# Designing a minibinder for a bacterial exopolyphosphatase

Exopolyphosphatase target: MPAGIAILYAVFDVLGINHLVYSDGALREGVMYDLLGRFKHEDIRDRSVHALIGRYNADAKQAERVVQTAQKLFNDVASELGLSVEDSDLLRRAAYLHEIGLAISHSGYHRHGAYLLQHSDIAGFSQVDQNHLSHLVAHHRRKLRADAKIDVMKVGGSKLLWLCLLLRLSVLVNHSRSDEMLPAIELKVENAQQWQLSVSGDAKQWPLLVAELHDEQQQFKNWEIELSIQSEQFVN

Starting binder: DDDDDDDDELLRKFFRLFRFVERYGGGSREVLEELAYRLVDEYVDDDDEEEKEELARRLVREYEAAERQ

The two are predicted to dock like this:
């Protein structure tokens, strides 16, 4: 079976295109290539994200580790927090891009990255989308200040605030920058203000993670969310 | 600028985390030095990797002198 024809047929069926008007011009082929790009390769926005990683020489392996954790944590809480697929895509893209500012300098790199995202022309992203990405990257590390909470709430409401916190946790648990054993983690929310992160195994196996999570509890509290940490030797 | 703690507040945070690791995480010197490096890398604006490593080791030594006396 010709795989290319079957894929094209599936794309037309998914998009609800009832007929194809043939033309010998580039317009017909351009439309088909654009549609195939959306379903075969990546959304145009994801291609832009990939290009930015390359442009700023960001660590793609670390970005992927953070993305995998961010998707896991998002899926753990999406239903309870009312988060959508669009929120998932926003978080994933911010996770891919969170280190682009290192190309400028290590000092304040989260602010450098936020600046690049806010002010660059990025194909496929509206200015609103870029502003959301910018805030996610701006707040993925360092102190969570009360004025920053106000700004995040004004830009994207509670959902953007929660995505900021999901990204912070995802970056934190990947500070080792290694594929080697990480504890299994699970995130639960009792409500929007009470979050519980479970970490499998003995806390003595993960002393750096446990210490960093202890610090993060205070950062969550600055944004009026209680984060409890559960493990064999670290309960609440 | 507004994201950063002042130096005294930052030092207190580091020592608090070092104490936490010793209490709950099996705080060998090697673990404390790795934690110190991660904290310096996270919170101290310095582009020189060697200086950050040296600062991390110094912080652990200062912590040990202060907390075990």
């Amino acid at each position: 079976m010709p795989a290319g024809i079957a894929i094209l047929y599936a794309v037309f069926d998914v998009l609800g295109i009832n007929h194809l008007v043939y033309s010998d011009g580039a317009l017909r082929e351009g439309v088909m290539y654009d549609l195939l790009g959306r379903f075969k390769h990546e959304d145009i926005r994801d291609r832009s994200v990939h290009a930015l990683i390359g442009r700023y020489n960001a660590d793609a392996k670390q970005a992927e580790r953070v993305v995998q954790t961010a998707q896991k944590l998002f899926n753990d809480v999406a239903s309870e927090l009312g988060l959508s697929v669009e929120d998932s895509d926003l978080l994933r893209r911010a996770a891919y891009l969170h280190e682009i500012g290192l190309a400028i300098s290590h000092s304040g790199y989260h602010r450098h990255g936020a600046y690049l995202l806010q002010h660059s022309d990025i194909a496929g992203f509206s200015q609103v989308d870029q502003n959301h990405l910018s805030h996610l990257v701006a707040h993925h590390r360092r102190k969570l200040r009360a004025d920053a909470k106000i700004d995040v709430m004004k830009v994207g409401g509670s959902k953007l605030l929660w995505l900021c916190l999901l990204l912070r946790l995802s970056v934190l648990v990947n500070h080792s920058r290694s594929d080697e054993m990480l504890p299994a983690i699970e995130l639960k929310v009792e409500n929007a203000q009470q979050w519980q992160l479970s970490v499998s195994g003995d806390a003595k196996q993960w002393p750096l993670l446990v210490a960093e999570l202890h610090d993060e509890q205070q950062q969550f509290k600055n944004w009026e969310i209680e984060l409890s940490i559960q493990s064999e030797q670290f309960v609440n | 600028d507004d994201d950063d703690d002042d130096d005294d507040e930052l030092l207190r945070k580091f020592f608090r985390l070092f104490r936490f690791v010793e209490r709950y995480g099996g705080g060998s010197r090697e673990v404390l030095e790795e934690l110190a490096y991660r904290l310096v890398d996270e919170y101290v604006d310095d582009d020189d990797e060697e200086e950050k490593e040296e600062l991390a080791r110094r912080l652990v030594r200062e912590y040990e002198a202060a907390e075990r006396q």

All structures here are computer models, and the effects on binding are predicted from their interfaces rather than measured.

## Trial 1: p.Glu42Gln

What happens when the binder's Glu42, in helix 2, becomes neutral glutamine?

Prediction: The variant ranks higher and becomes the incumbent. Glutamine gives up the salt bridge to target Arg141 but keeps a backbone hydrogen bond to target Arg142. Binder Tyr24 also gains contact with target Phe234, though the contacts do not clearly explain the improvement.

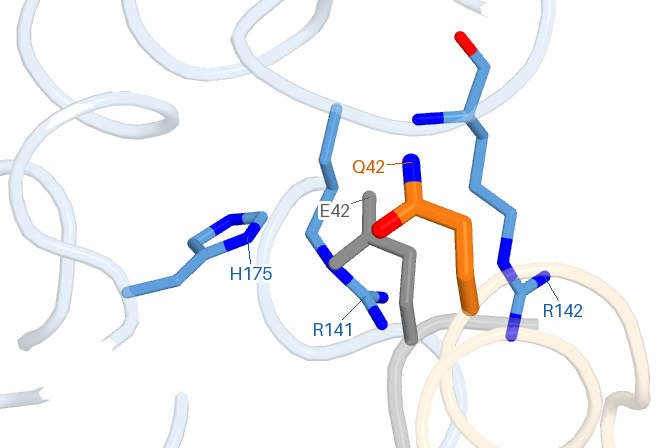
The p.Glu42Gln site near target Arg141, Arg142 and His175, with the old side chain gray, the new one orange and target residues blue. In every panel, a dashed line is a polar contact in that particular model; the text counts only contacts that most of the models share.

## Trial 2: p.Leu17Tyr

How does tyrosine fare at binder position 17, in helix 1?

Prediction: The modelled interface deteriorates sharply, so leucine stays. Leu17 rests against target His214 and Asp215, whereas the variant cannot be placed reliably. A bulky, rigid ring may not fit between the helices.

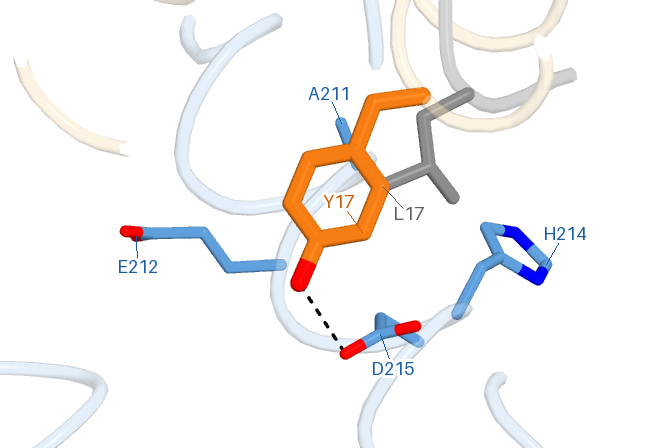
The p.Leu17Tyr site with target Ala211, Glu212, His214 and Asp215.

## Trial 3: p.Phe20Val

What follows from shrinking the binder's Phe20, also in helix 1, to valine?

Prediction: Predicted binding is improved, and this variant is the new incumbent. Phenylalanine touches target Val210, His214 and Phe234, while valine reaches only His214. A compact hydrophobic group may let the helix settle more comfortably.

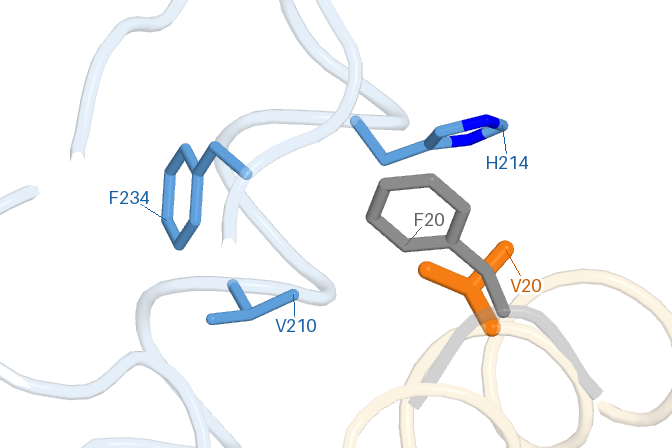
The p.Phe20Val site with target Val210, His214 and Phe234.

## Trial 4: p.Gly25Glu

How does glutamate compare with the binder's Gly25, in the loop after helix 1?

Prediction: It ranks far lower and is discarded. Glycine only grazes target Lys204, and the variant has no dependable binding position. Glutamate could in principle pair with lysine, but this turn may need glycine's small size or backbone freedom.

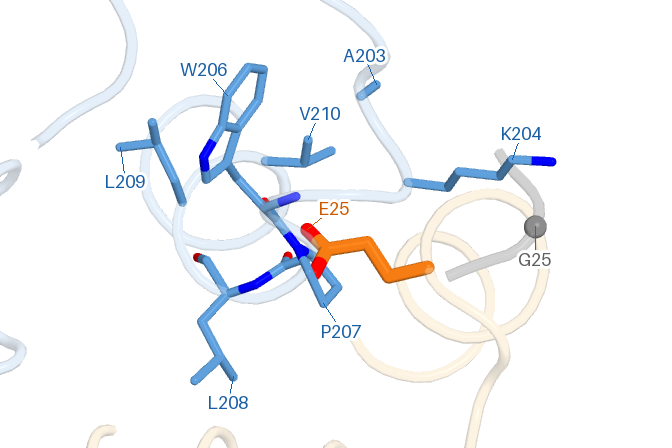
The p.Gly25Glu variant overlaid on the earlier design's pose, near target Ala203, Lys204 and Pro207.

## Trial 5: p.Val44Leu

What does leucine do in place of the binder's Val44, in the loop after helix 2?

Prediction: The modelled interface deteriorates, and valine is retained. Its light touch on target Arg142 disappears, as does binder Glu9's salt bridge to target Lys143. Binder Asp41's backbone hydrogen bond switches from target Arg141 to Arg142, suggesting that the loop shifts.

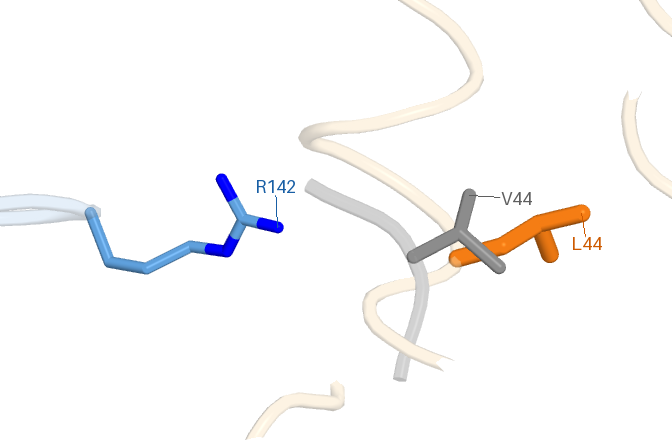
The p.Val44Leu site with target Arg142.

## Trial 6: p.Asp1Phe

What if the binder begins with phenylalanine instead of aspartate?

Prediction: Predicted binding is essentially unchanged, so the incumbent stands. Neither residue makes lasting contact with the target, which probably leaves the chain's tip indifferent to this change.

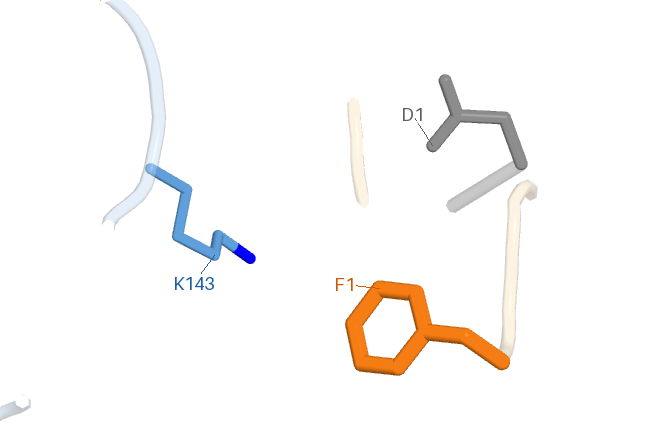
The p.Asp1Phe site near target Lys143, with the old binder overlaid on the new pose.

## Trial 7: p.Asp4Ala

What is the effect of alanine at position 4 of the binder's acidic N-terminal tail?

Prediction: This variant ranks higher and takes over as incumbent. Asp4 has no stable partner, but Ala4 forms a backbone hydrogen bond to target Lys143. Binder Asp3 also gains hydrogen bonds to target His110 and the Lys143 backbone. Removing a charge from a run of mutually repelling aspartates may help the tail lie against the target.

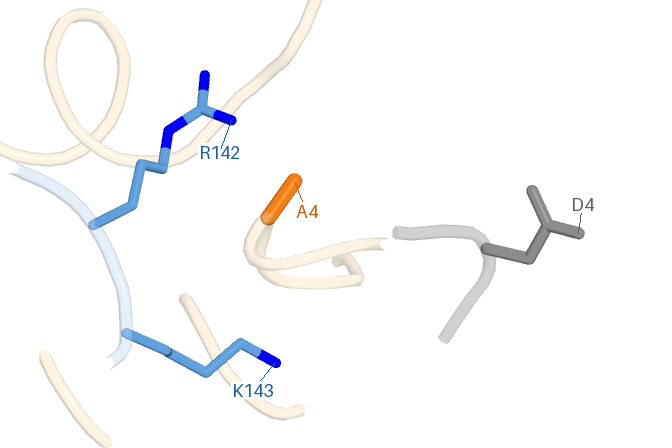
The p.Asp4Ala site near target Arg142 and Lys143, with the old binder overlaid on the new pose.

## Trial 8: p.Asp6Ser

What about serine for the binder's Asp6, further along the tail?

Prediction: The ranking is about level, and Asp6 stays. Neither side chain holds on to the target, and binder Tyr24 loses contact with target Gln233 at no evident cost. Removing tail charge is apparently not enough in itself.

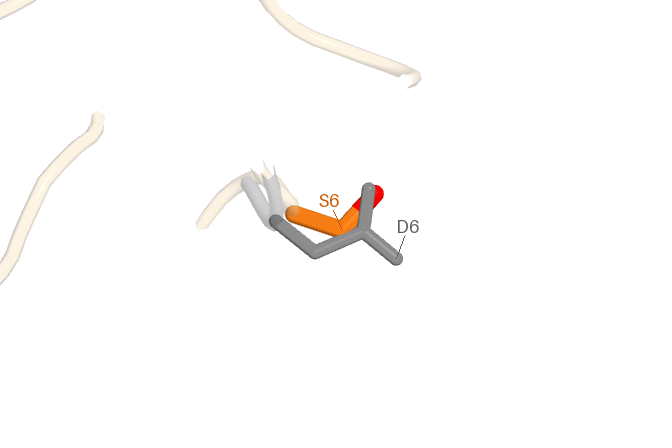
The p.Asp6Ser site, with no target residue close enough to draw.

## Trial 9: p.Tyr24Ile

How does isoleucine compare with Tyr24, at the end of the binder's helix 1?

Prediction: The modelled interface is about as good, and the incumbent remains. Both residues touch target Ala203 and Val210, but isoleucine trades target Gln233 and Phe234 for Lys204. Hydrophobic contact seems sufficient here, with or without a ring.

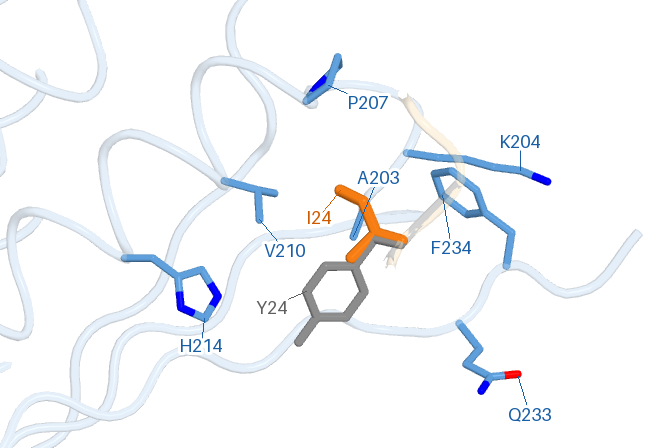
The p.Tyr24Ile site with target Ala203, Lys204, Val210, Gln233 and Phe234.

## Trial 10: p.Gln42Asn

What happens when the binder's Gln42 is shortened to asparagine?

Prediction: Predicted binding is greatly reduced, so glutamine is kept. Asparagine preserves the backbone hydrogen bonds to target Arg141 and Arg142 and adds a hydrogen bond to target Glu212, while binder Val21 loses target Ala211. These contacts hardly explain so large a drop, but asparagine's weaker preference for helices may contribute.

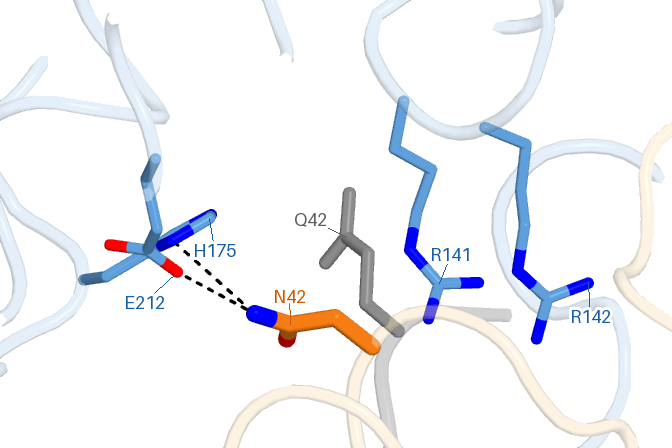
The p.Gln42Asn site with target Arg141, Arg142, His175 and Glu212.

## Trial 11: p.Glu34Tyr

What comes of replacing Glu34, in the binder's helix 2, with tyrosine?

Prediction: The variant ranks much lower and is dropped. Glutamate lies against target Leu208, but tyrosine leaves the binder's placement uncertain. Although a ring might seem suited to leucine, its bulk or the lost charge may disturb the fit.

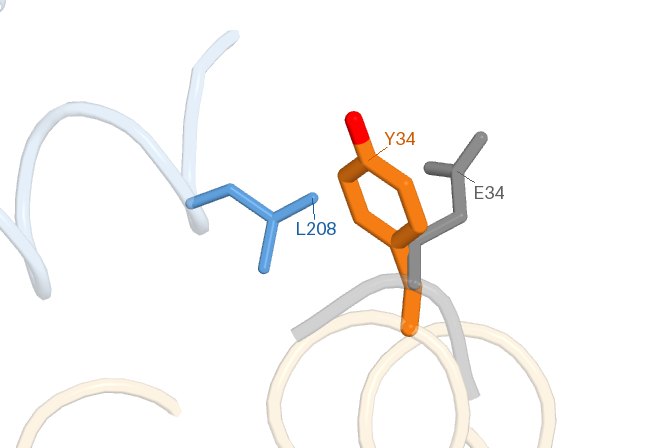
The p.Glu34Tyr site with target Leu208.

## Trial 12: p.Tyr43Ala

What if Tyr43, at the end of the binder's helix 2, is trimmed to alanine?

Prediction: The modelled interface deteriorates badly, and tyrosine stays. It leans on target Arg142 and Asp215 and hydrogen-bonds to the latter, whereas alanine merely brushes Arg142. Binder Asp3 and Ala4 also lose their backbone hydrogen bonds to target Lys143.

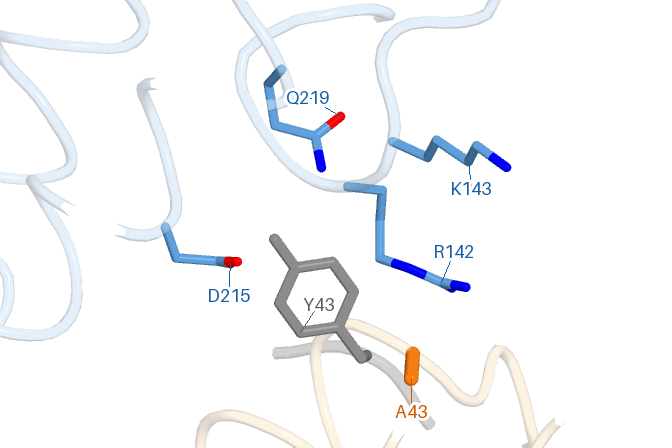
The p.Tyr43Ala site with target Arg142, Lys143, Asp215 and Gln219.

## Trial 13: p.Val44Thr

How does threonine, polar but similarly shaped, compare with the binder's Val44?

Prediction: It ranks lower, leaving the incumbent in place. The backbone hydrogen bond that Val44 now makes to target Arg142 survives, but binder Asp45 loses its bond to the target's Gly108 backbone. Taken with leucine, this suggests that both valine's shape and its nonpolar character help position the loop.

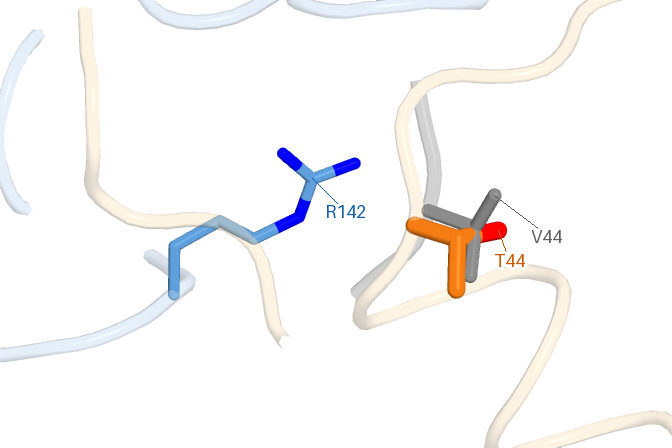
The p.Val44Thr site with target Arg142.

## Trial 14: p.Asp5Trp

What does tryptophan do in place of Asp5 in the binder's tail?

Prediction: Predicted binding is heavily reduced, so Asp5 is retained. Its salt bridge to target Lys143 gives way to simple packing, and binder Asp3 loses its backbone bond to that lysine. This basic patch appears to favor charge pairing over aromatic bulk.

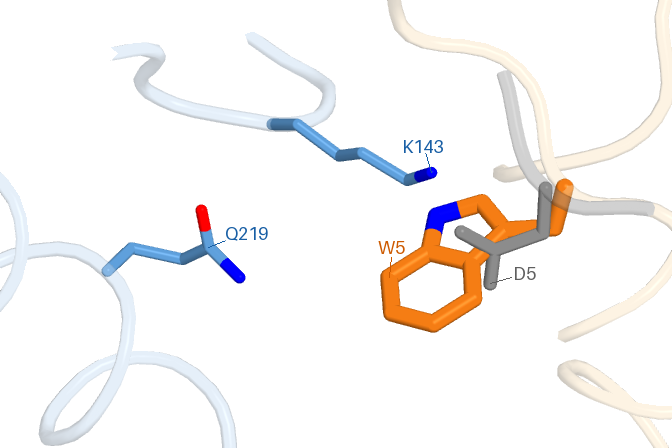
The p.Asp5Trp site with target Lys143 and Gln219.

## Trial 15: p.Tyr43Leu

How does leucine, a medium-sized hydrophobic residue, fare at binder position 43?

Prediction: The variant ranks far below the incumbent and is set aside. Like alanine, leucine loses target Asp215 and only skims target Arg142. Binder Asp3 also loses contacts with target His110, Arg111 and Arg142. The site probably needs tyrosine's reach, ring or hydroxyl, which these trials do not separate.

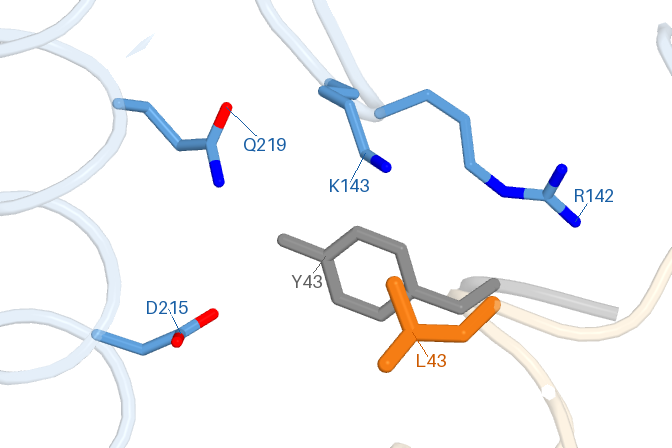
The p.Tyr43Leu site with target Arg142, Lys143, Asp215 and Gln219.

## Trial 16: p.Glu9Arg

What happens when Glu9, early in the binder's helix 1, becomes positively charged arginine?

Prediction: Predicted binding is reduced, and glutamate stays. Its salt bridge to target Lys143 vanishes, along with the one from binder Asp5. Arginine finds no lasting partner and is probably repelled by the lysine.

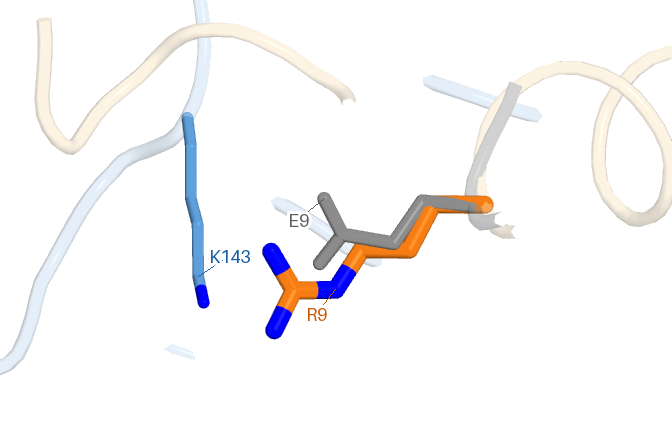
The p.Glu9Arg site with target Lys143.

## Trial 17: p.Lys13Glu

And what if the binder's Lys13, a helical turn further on, becomes glutamate?

Prediction: The modelled interface deteriorates severely, so the incumbent holds. Lysine forms a salt bridge with target Asp215, whereas glutamate puts a like charge beside it, probably turning attraction into repulsion. Binder Asp3 also loses contacts with target His110, Arg111 and Arg142.

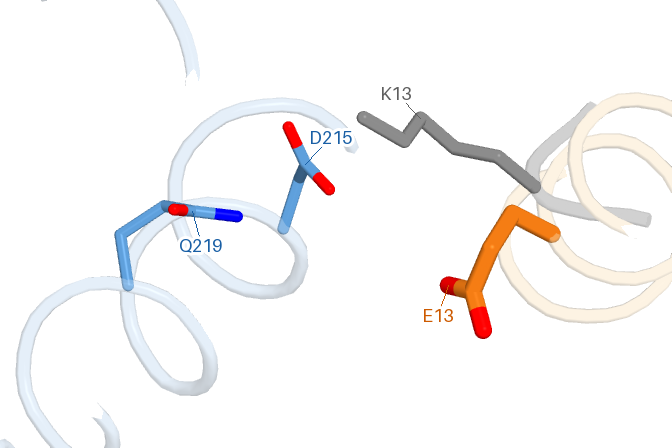
The p.Lys13Glu site with target Asp215 and Gln219.

## The final design

The best design carries p.Asp4Ala/p.Phe20Val/p.Glu42Gln. It ranks far higher than the starting binder, and its interface is predicted with confidence.

Final binder: DDDADDDDELLRKFFRLFRVVERYGGGSREVLEELAYRLVDQYVDDDDEEEKEELARRLVREYEAAERQ

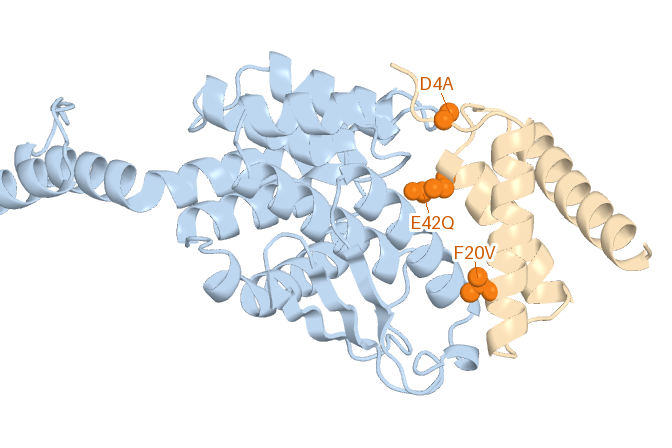
The final complex, with the target pale blue, the binder pale orange and the substituted side chains as orange spheres.

## What this target wants from a binder

Around the target's basic Arg111, Arg142 and Lys143, the predictions favor well-placed acidic side chains: binder Asp5 and Glu9, supported by the untested Asp3 and Asp45. Backbone hydrogen bonds also carry this region, with alanine preferred at binder position 4, glutamine at 42 and valine at 44. Target Asp215 calls for a positive partner, binder Lys13, and a hydrogen bond from binder Tyr43.

Along the target helix from Ala203 to Asp215, the models favor modestly sized hydrophobic residues, notably binder Leu17 and Val20, alongside the untested Val21, Val31 and Leu35. Binder position 24 accepts tyrosine or isoleucine, and positions 1 and 6 appear tolerant.

The predictions argue against aromatic bulk at binder positions 5, 17 and 34, charge reversal at 9 or 13, glutamate in place of Gly25, and shorter side chains at 42 or 43.